User: The target is a helix-turn-helix domain protein: MSKVKHKIHYSKLKLARIRAGISQQELSDRSGVPVKSIGNLEQLRRDINRCRVDIVFRLAQALDCSMEDLLDLEKVSYKKG
The starting binder is an antibody Fv: VH: QVQLQESGPGLVKPSETLSLTCTVSGFPVTYYNWHWVRQAPGKGLEWLGVILGNGYTTYNTPFTSRLTISVDTSKNQFSLKLSSVTAADTAVYYCARSGFRGFDHWGQGTLVTVSS VL: EIVLTQSPDFQSVTPKEKVTITCRASQSVDNDLHWYQQKPDQSPKLLIKHASTLVSGIPSRFSGSGSGTDFTLTINSLEAEDAATYYCQQGLSLPVTFGQGTKLEIK

Modelled complex:
């Protein structure tokens, strides 16, 4: 995939995990979320906004952050004209 | 309103096990992360470890062989056991909550003295 | 392990003056740096979260700045009640670590 865009888009989950200095496997161990699921979410193959809320909650708890920190809240904004 | 309260013996003999309980009110212990922090007299703050609501624990390296943190969801409590104590373990022990990597709620602290 | 080094260790300050306390991290913590006030015989109290966000109920004379490795807590007009020990803390990477503390005294 070409990286010709002027901005870089990557998952908040991946950023949070890398900043915490832990592997996907360690995040899996802490959260109880399967490592394959974490990989798919980080690679944007699955939309984290469409995950079961308990999955997002367990990831947030393991990273000691809010679920809001992991969700793509810009995409869920609703404006009524 | 969230409140944390430490309880346990204030005097422990050397080589014995220090045991403390933090009672959480106003918020389920199954959410957020729960920590033990201590402060020796006249010294700074030292992080001991954390327990997640699902029971997963992480301990500070010097304590991995002596420290056990546990959670009792039915009583809404989490606990600390520190084995083989010495005078160096004399400190005020705090329980604290984190949800955004900072500690927004602390117990009042309890002094534990290790002495013969 | 991320080491946090505060400066100064002690400061004697006249009321109404500006106080600056610094915290340097041994590696980047982005904005995950938090400041606490601890008065004698009390538990620590969160003042500033995420480098610069003032916690609700904390007086506006307190402010925080910085990112990465260099952080500052500022008290713009010191009050007598601000005599305390101040700690910085990171929780981004376990183990959680604190700075060694900065004690402020009133002249």
């Amino acid at each position: 995939m070409s990286k010709v865009k002027h901005k870089i888009h990557y998952s908040k989950l991946k950023l949070a995990r890398i900043r915490a200095g832990i592997s996907q496997q360690e995040l899996s161990d802490r959260s109880g979320v399967p490592v394959k699921s974490i990989g798919n979410l980080e690679q944007l193959r699955r939309d984290i906004n469409r995950c079961r809320v308990d999955i997002v909650f367990r990831l947030a708890q393991a990273l000691d952050c809010s679920m809001e920190d992991l969700l793509d809240l810009e995409k869920v904004s609703y404006k009524k004209g | 309103q969230v409140q944390l309260q430490e309880s346990g013996p204030g005097l422990v003999k050397p080589s014995e096990t220090l045991s403390l309980t933090c009672t959480v009110s106003g918020f389920p212990v199954t959410y957020y992360n729960w920590h033990w922090v201590r402060q020796a007299p006249g010294k700074g703050l030292e992080w001991l470890g954390v327990i997640l609501g699902n029971g997963y624990t992480t301990y500070n390296t010097p304590f991995t062989s002596r420290l056990t943190i546990s959670v009792d969801t039915s009583k809404n409590q989490f606990s600390l056991k520190l084995s083989s104590v010495t005078a160096a373990d004399t400190a005020v022990y705090y329980c604290a909550r984190s949800g955004f990597r900072g500690f927004d709620h602390w117990g009042q602290g309890t002094l534990v003295t290790v002495s013969s | 392990e991320i080491v946090l080094t505060q400066s100064p260790d002690f400061q004697s300050v006249t009321p109404k003056e500006k106080v600056t306390i610094t915290c340097r991290a041994s590696q980047s913590v982005d904005n995950d740096l938090h400041w606490y006030q601890q008065k004698p015989d009390q538990s620590p109290k969160l003042l500033i979260k995420h480098a610069s966000t003032l916690v609700s109920g904390i007086p506006s004379r307190f402010s925080g700045s910085g990112s990465g490795t260099d952080f500052t807590l500022t008290i713009n007009s010191l009050e007598a009640e601000d005599a305390a020990t101040y700690y910085c803390q990171q929780g981004l990477s376990l183990p959680v670590t604190f700075g060694q503390g900065t004690k402020l005294e009133i002249k």
Where is the site?

Model: It covers target residues I18 to G21, a helix bearing E26, D29 and R30, and a stretch from F57 to D69 that includes the D64 to S66 loop. All structures and binding effects here come from computation, not measurement. Binder residues are marked HC (heavy chain) or LC (light chain), and unmarked ones are the target's. Numbering runs sequentially along each chain.

User: What does L to K at LC position 94 do?

Model: LC L94 only grazes R30. Predicted affinity falls with lysine, and no reliable pose emerges. A positive charge near R30 may be unwelcome.

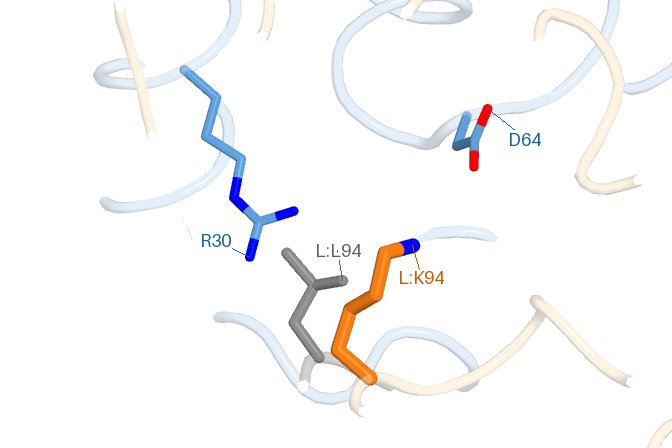
L to K at LC position 94 near R30 and D64, with the old side chain gray, the new one orange and target residues blue. Here and below, any dashes link polar atoms that lie close in one sampled model; the description keeps to bonds found in a majority of the models.

User: And S to G at HC position 98?

Model: HC S98 hydrogen-bonds to D64. The modelled interaction gets weaker. The binder's placement is uncertain, but losing the serine hydroxyl is a likely cause.

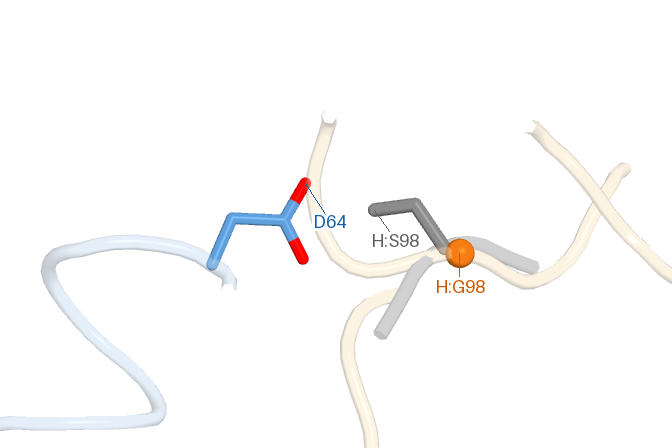
S to G at HC position 98 beside D64, overlaid on the earlier pose.

User: What about L to D at HC position 52?

Model: HC L52 rests against R30 and A62. This substitution lowers predicted affinity and leaves the pose unresolved. A short, charged side chain probably fills that space poorly, even with an arginine nearby.

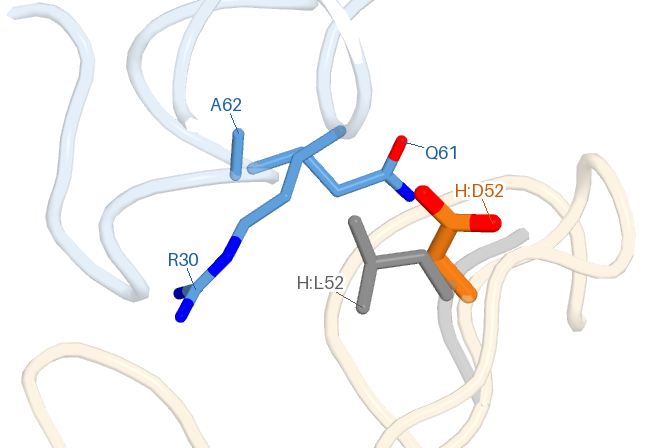
L to D at HC position 52 with R30, Q61 and A62, overlaid on the earlier pose.

User: Y to H at HC position 31, together with N to H at HC position 33?

Model: HC Y31 lies against F57, and HC N33 hydrogen-bonds to the Q61 backbone. Predicted affinity falls, so the start remains the best design so far. There is no dependable structure, and either substitution could be responsible.

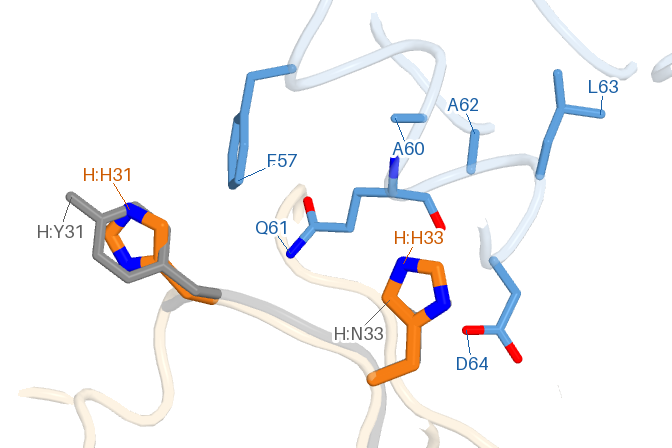
Y to H at HC position 31 and N to H at HC position 33 near F57 and Q61, overlaid on the earlier pose.

User: S to R at LC position 93?

Model: LC S93 makes only marginal contact with A20. Predicted affinity rises sharply, making this the best design so far. LC R93 hydrogen-bonds to the R19 backbone and lies along A20 and G21. Its length probably lets it reach a carbonyl exposed at the helix end, apparently outweighing a new close approach between the positive HC R101 and R19.

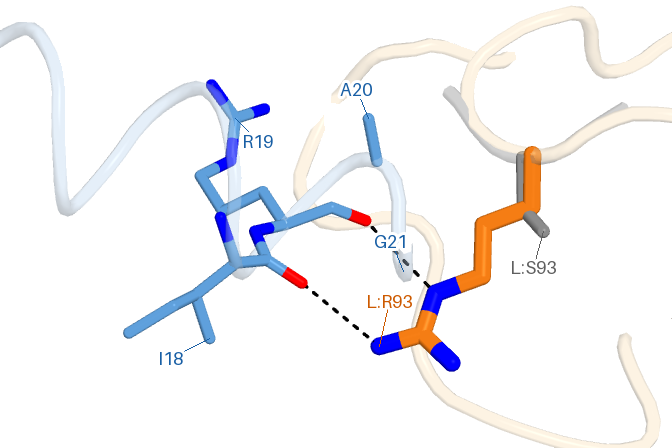
S to R at LC position 93 beside I18 through G21.

User: From there, Y to R at HC position 56?

Model: HC Y56 leans on D29 and R30. The modelled interaction gets much weaker, with no trustworthy pose. Arginine may give up the ring's packing while being repelled by R30.

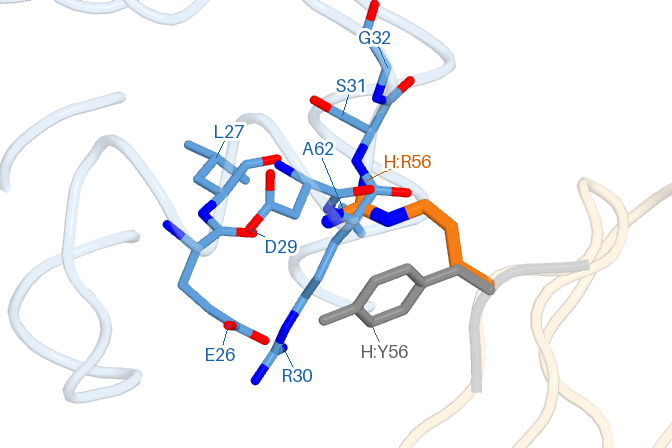
Y to R at HC position 56 near E26, D29 and R30, overlaid on the earlier pose.

User: How about F to N at HC position 100?

Model: HC F100 sits against C65 and S66, and its backbone hydrogen-bonds to D64. Predicted affinity rises, and the substitution is kept. HC N100 retains the backbone bond without the packing, and HC R101 no longer crowds R19. A smaller, polar residue may let the binder's loop settle more comfortably.

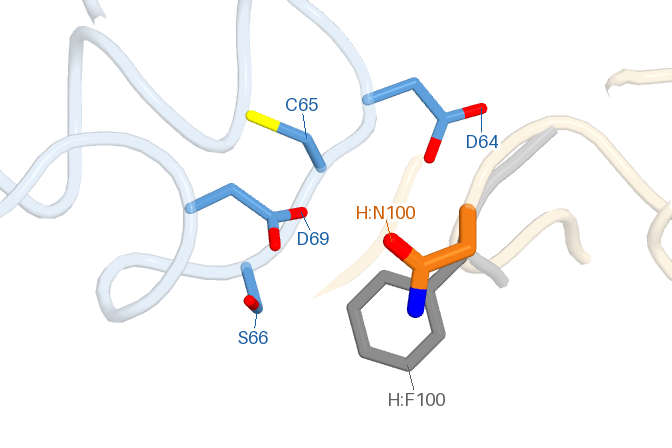
F to N at HC position 100 with D64, C65 and S66.

User: G to Y at HC position 99, plus D to W at LC position 30?

Model: HC G99 just brushes D64, while LC D30 forms a salt bridge with R19. The modelled interaction gets stronger, and both substitutions carry forward. LC W30 packs against R19, HC Y99 skims D64 and S66, and LC L92 gains contact with A20, though HC R101 loses a backbone bond to D64. Tryptophan's broad ring may suit arginine's flat, charged end, but this step isolates neither substitution.

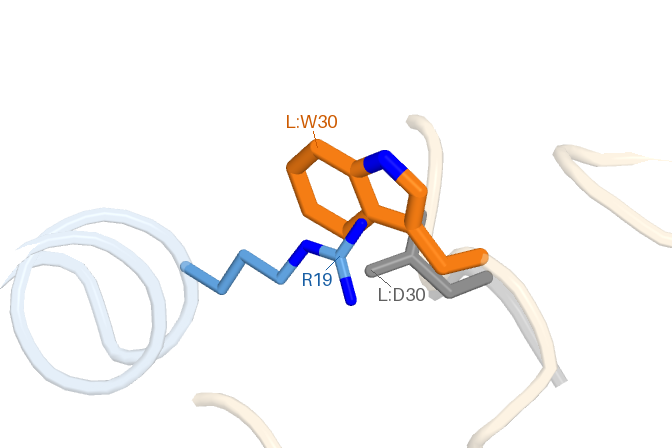
D to W at LC position 30 beside R19.

User: H to Y at HC position 35 with S to Y at HC position 98?

Model: HC H35 lightly touches D64, the hydrogen-bond partner of HC S98. Predicted affinity falls steeply, and the binder cannot be placed with confidence. Two bulky rings may overcrowd the space around D64.

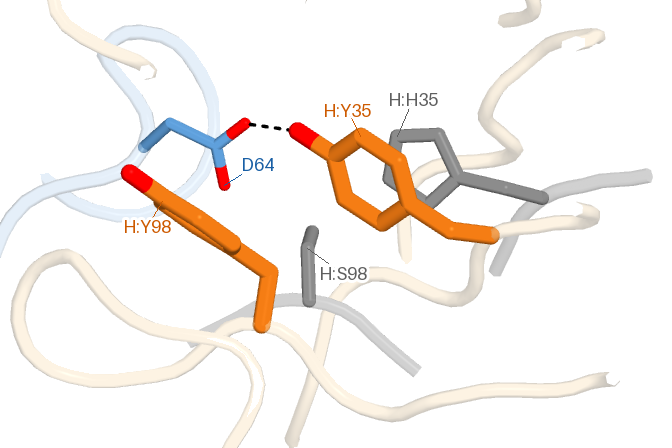
H to Y at HC position 35 and S to Y at HC position 98 around D64.

User: Y to D at HC position 99 and R to W at LC position 93?

Model: HC Y99 has little contact with D64 and S66, whereas LC R93 now bonds to the I18 and R19 backbones and covers A20 and G21. The pair makes the modelled interaction far weaker, without a clear pose. Tryptophan probably cannot reproduce those bonds, and aspartate may be repelled by D64.

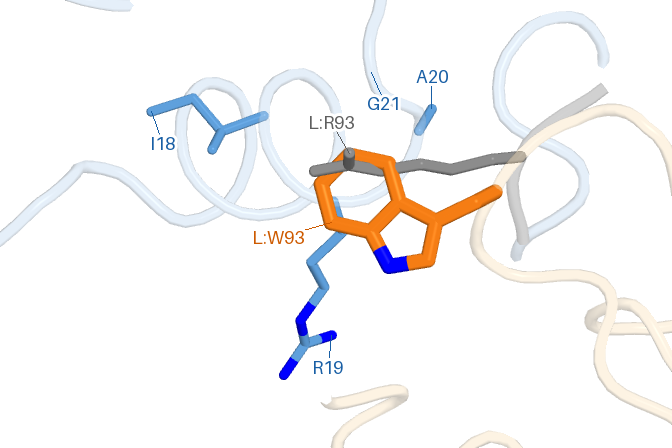
R to W at LC position 93 beside I18 through G21.

User: What happens with H to K at HC position 35 and L to D at LC position 92?

Model: HC H35 sits at the fringe of D64, and LC L92 nestles against R19 and A20. There is a large fall in predicted affinity. HC K35 gains a salt bridge to D64, but LC D92 scarcely reaches R19 and A20. HC N100 and HC R101 lose hydrogen bonds to D64, LC R93 loses its bond to I18, and HC R101 again nears R19. One new charge pair seemingly cannot repay those losses.

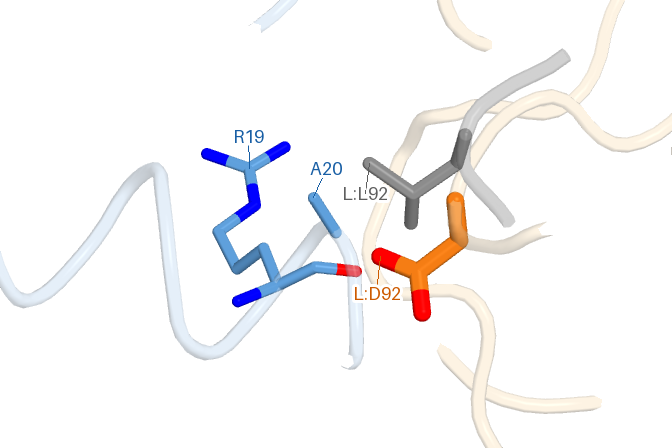
L to D at LC position 92 with R19 and A20.

User: And L to Y at LC position 92 alone?

Model: This replaces the same leucine against R19 and A20. The modelled interaction gets much weaker. LC Y92 packs only against R19, LC R93 loses its I18 bond, and HC R101 moves close to R19. Although R19 gains a hydrogen bond with LC N31 and a salt bridge with LC D32, the larger ring probably disturbs the local fit.

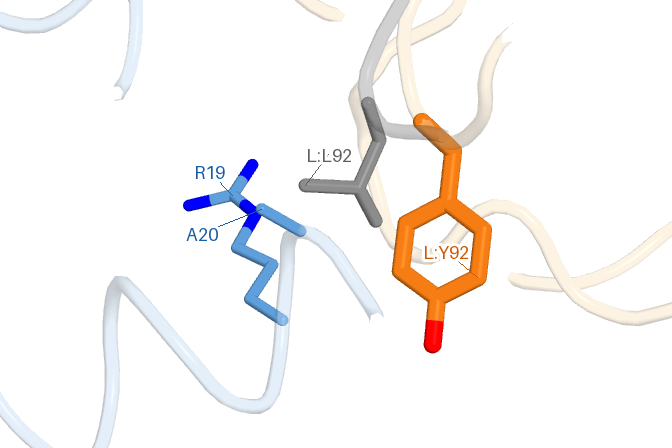
L to Y at LC position 92 with R19 and A20.

User: Y to H at HC position 56?

Model: In the best design so far, HC Y56 hydrogen-bonds to E26 and contacts D29 and R30. Predicted affinity is about unchanged, so tyrosine stays. HC H56 keeps only the R30 packing. Given the earlier arginine result, a ring against R30 may matter more than the E26 bond.

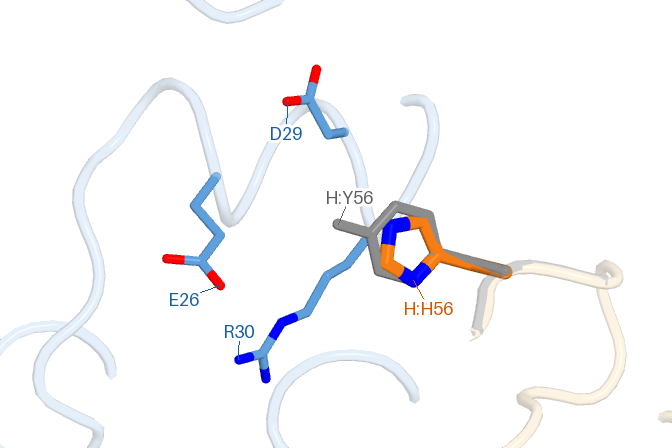
Y to H at HC position 56 with E26, D29 and R30.

User: L to Q at HC position 52, with L to I at LC position 92?

Model: HC L52 touches R30 and A62, and LC L92 touches R19 and A20. The modelled interaction holds roughly steady, and both leucines remain. HC Q52 hydrogen-bonds to the R30 backbone, LC I92 keeps the R19 contact, and HC Y32 loses its backbone bond to Q61. Gains and losses may cancel, with neutral glutamine fitting where aspartate apparently does not.

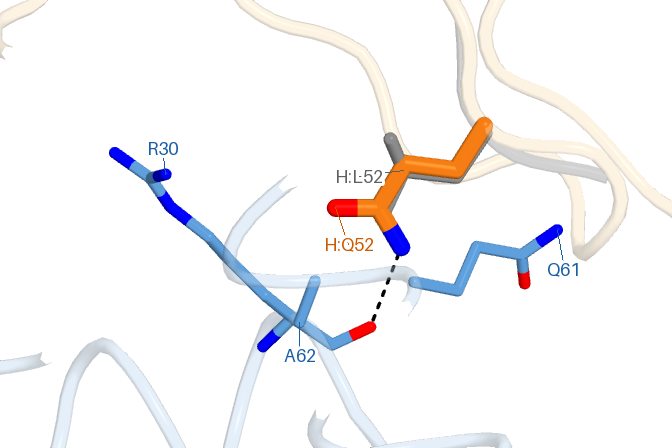
L to Q at HC position 52 with R30, Q61 and A62.

User: L to Y at LC position 92 combined with R to S at LC position 93?

Model: The leucine and arginine together cover I18 through G21. Predicted affinity falls a long way. LC Y92 still meets R19, but LC S93 hardly reaches A20 and makes neither backbone bond. HC N100 also loses a bond to the S66 backbone, while HC Y99 gains packing against S66 and HC R101 a backbone bond to D64. Earlier single substitutions suggest that both changes hurt.

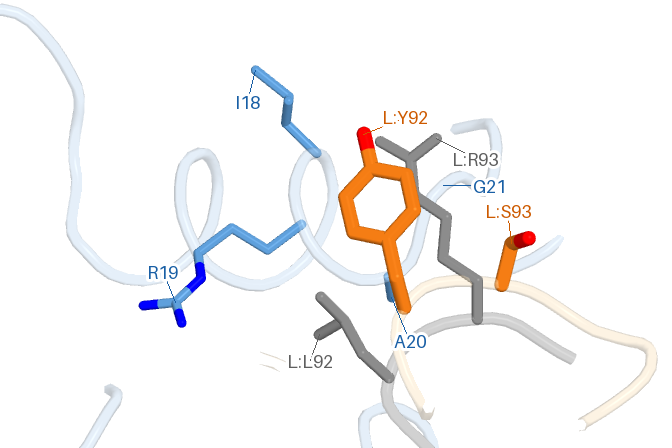
L to Y at LC position 92 and R to S at LC position 93 beside I18 through G21.

User: N to L at HC position 54 and R to W at HC position 101?

Model: HC N54 hydrogen-bonds to the R30 backbone, and HC R101 to the backbones of L63 and D64. A far weaker modelled interaction results. HC L54 instead contacts F57, R58 and Q61, while HC W101 lies on L63 and D64, bonding to D64 through its own backbone. HC N33 gains a bond to D64, but HC Y32, HC N100 and LC R93 lose theirs to Q61, S66 and I18, respectively. Hydrophobic bulk seems a poor replacement for these polar side chains, though their effects cannot be separated.

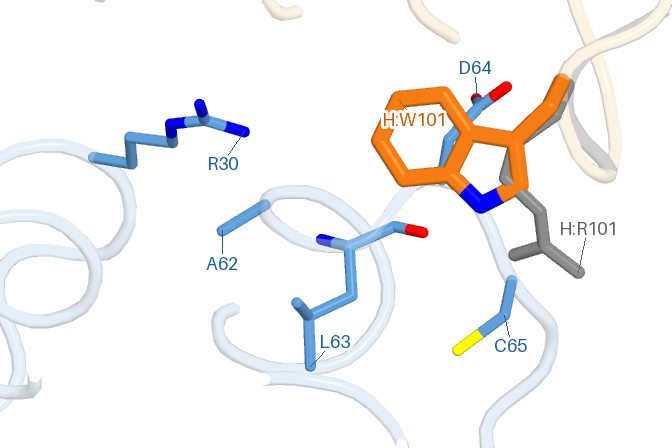
R to W at HC position 101 near L63, D64 and C65.

User: Which design comes out best overall?

Model: The highest-ranked design is: VH: QVQLQESGPGLVKPSETLSLTCTVSGFPVTYYNWHWVRQAPGKGLEWLGVILGNGYTTYNTPFTSRLTISVDTSKNQFSLKLSSVTAADTAVYYCARSYNRGFDHWGQGTLVTVSS VL: EIVLTQSPDFQSVTPKEKVTITCRASQSVWNDLHWYQQKPDQSPKLLIKHASTLVSGIPSRFSGSGSGTDFTLTINSLEAEDAATYYCQQGLRLPVTFGQGTKLEIK

It carries S to R at LC position 93, D to W at LC position 30, G to Y at HC position 99 and F to N at HC position 100. Its predicted affinity is far above the start's, and its interface is modelled with confidence.

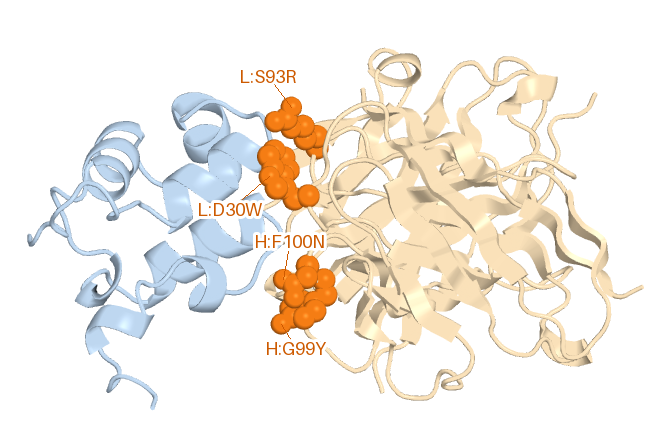
The whole final complex, with the target pale blue, the binder pale orange and side chains that differ from the start as orange spheres.

User: What does this target want from a binder?

Model: The predictions favor polar side chains that reach the target's backbone: LC R93 at I18 and R19, HC N54 at R30, HC N33 at Q61, HC R101 at L63 and D64, and HC N100 at S66. Of these, only LC R93 and HC N100 are supported by single substitutions. A small hydrogen-bond donor, HC S98, suits D64.

For packing, they favor a ring at HC position 56, an uncharged, medium-sized side chain at HC position 52 and a branched aliphatic one at LC position 92, with LC W30 and HC Y99 supported only as a pair. They argue against adding positive charge near R30, crowding D64 from HC positions 35 and 98, and trading hydrogen bonds to the target's backbone for hydrophobic bulk.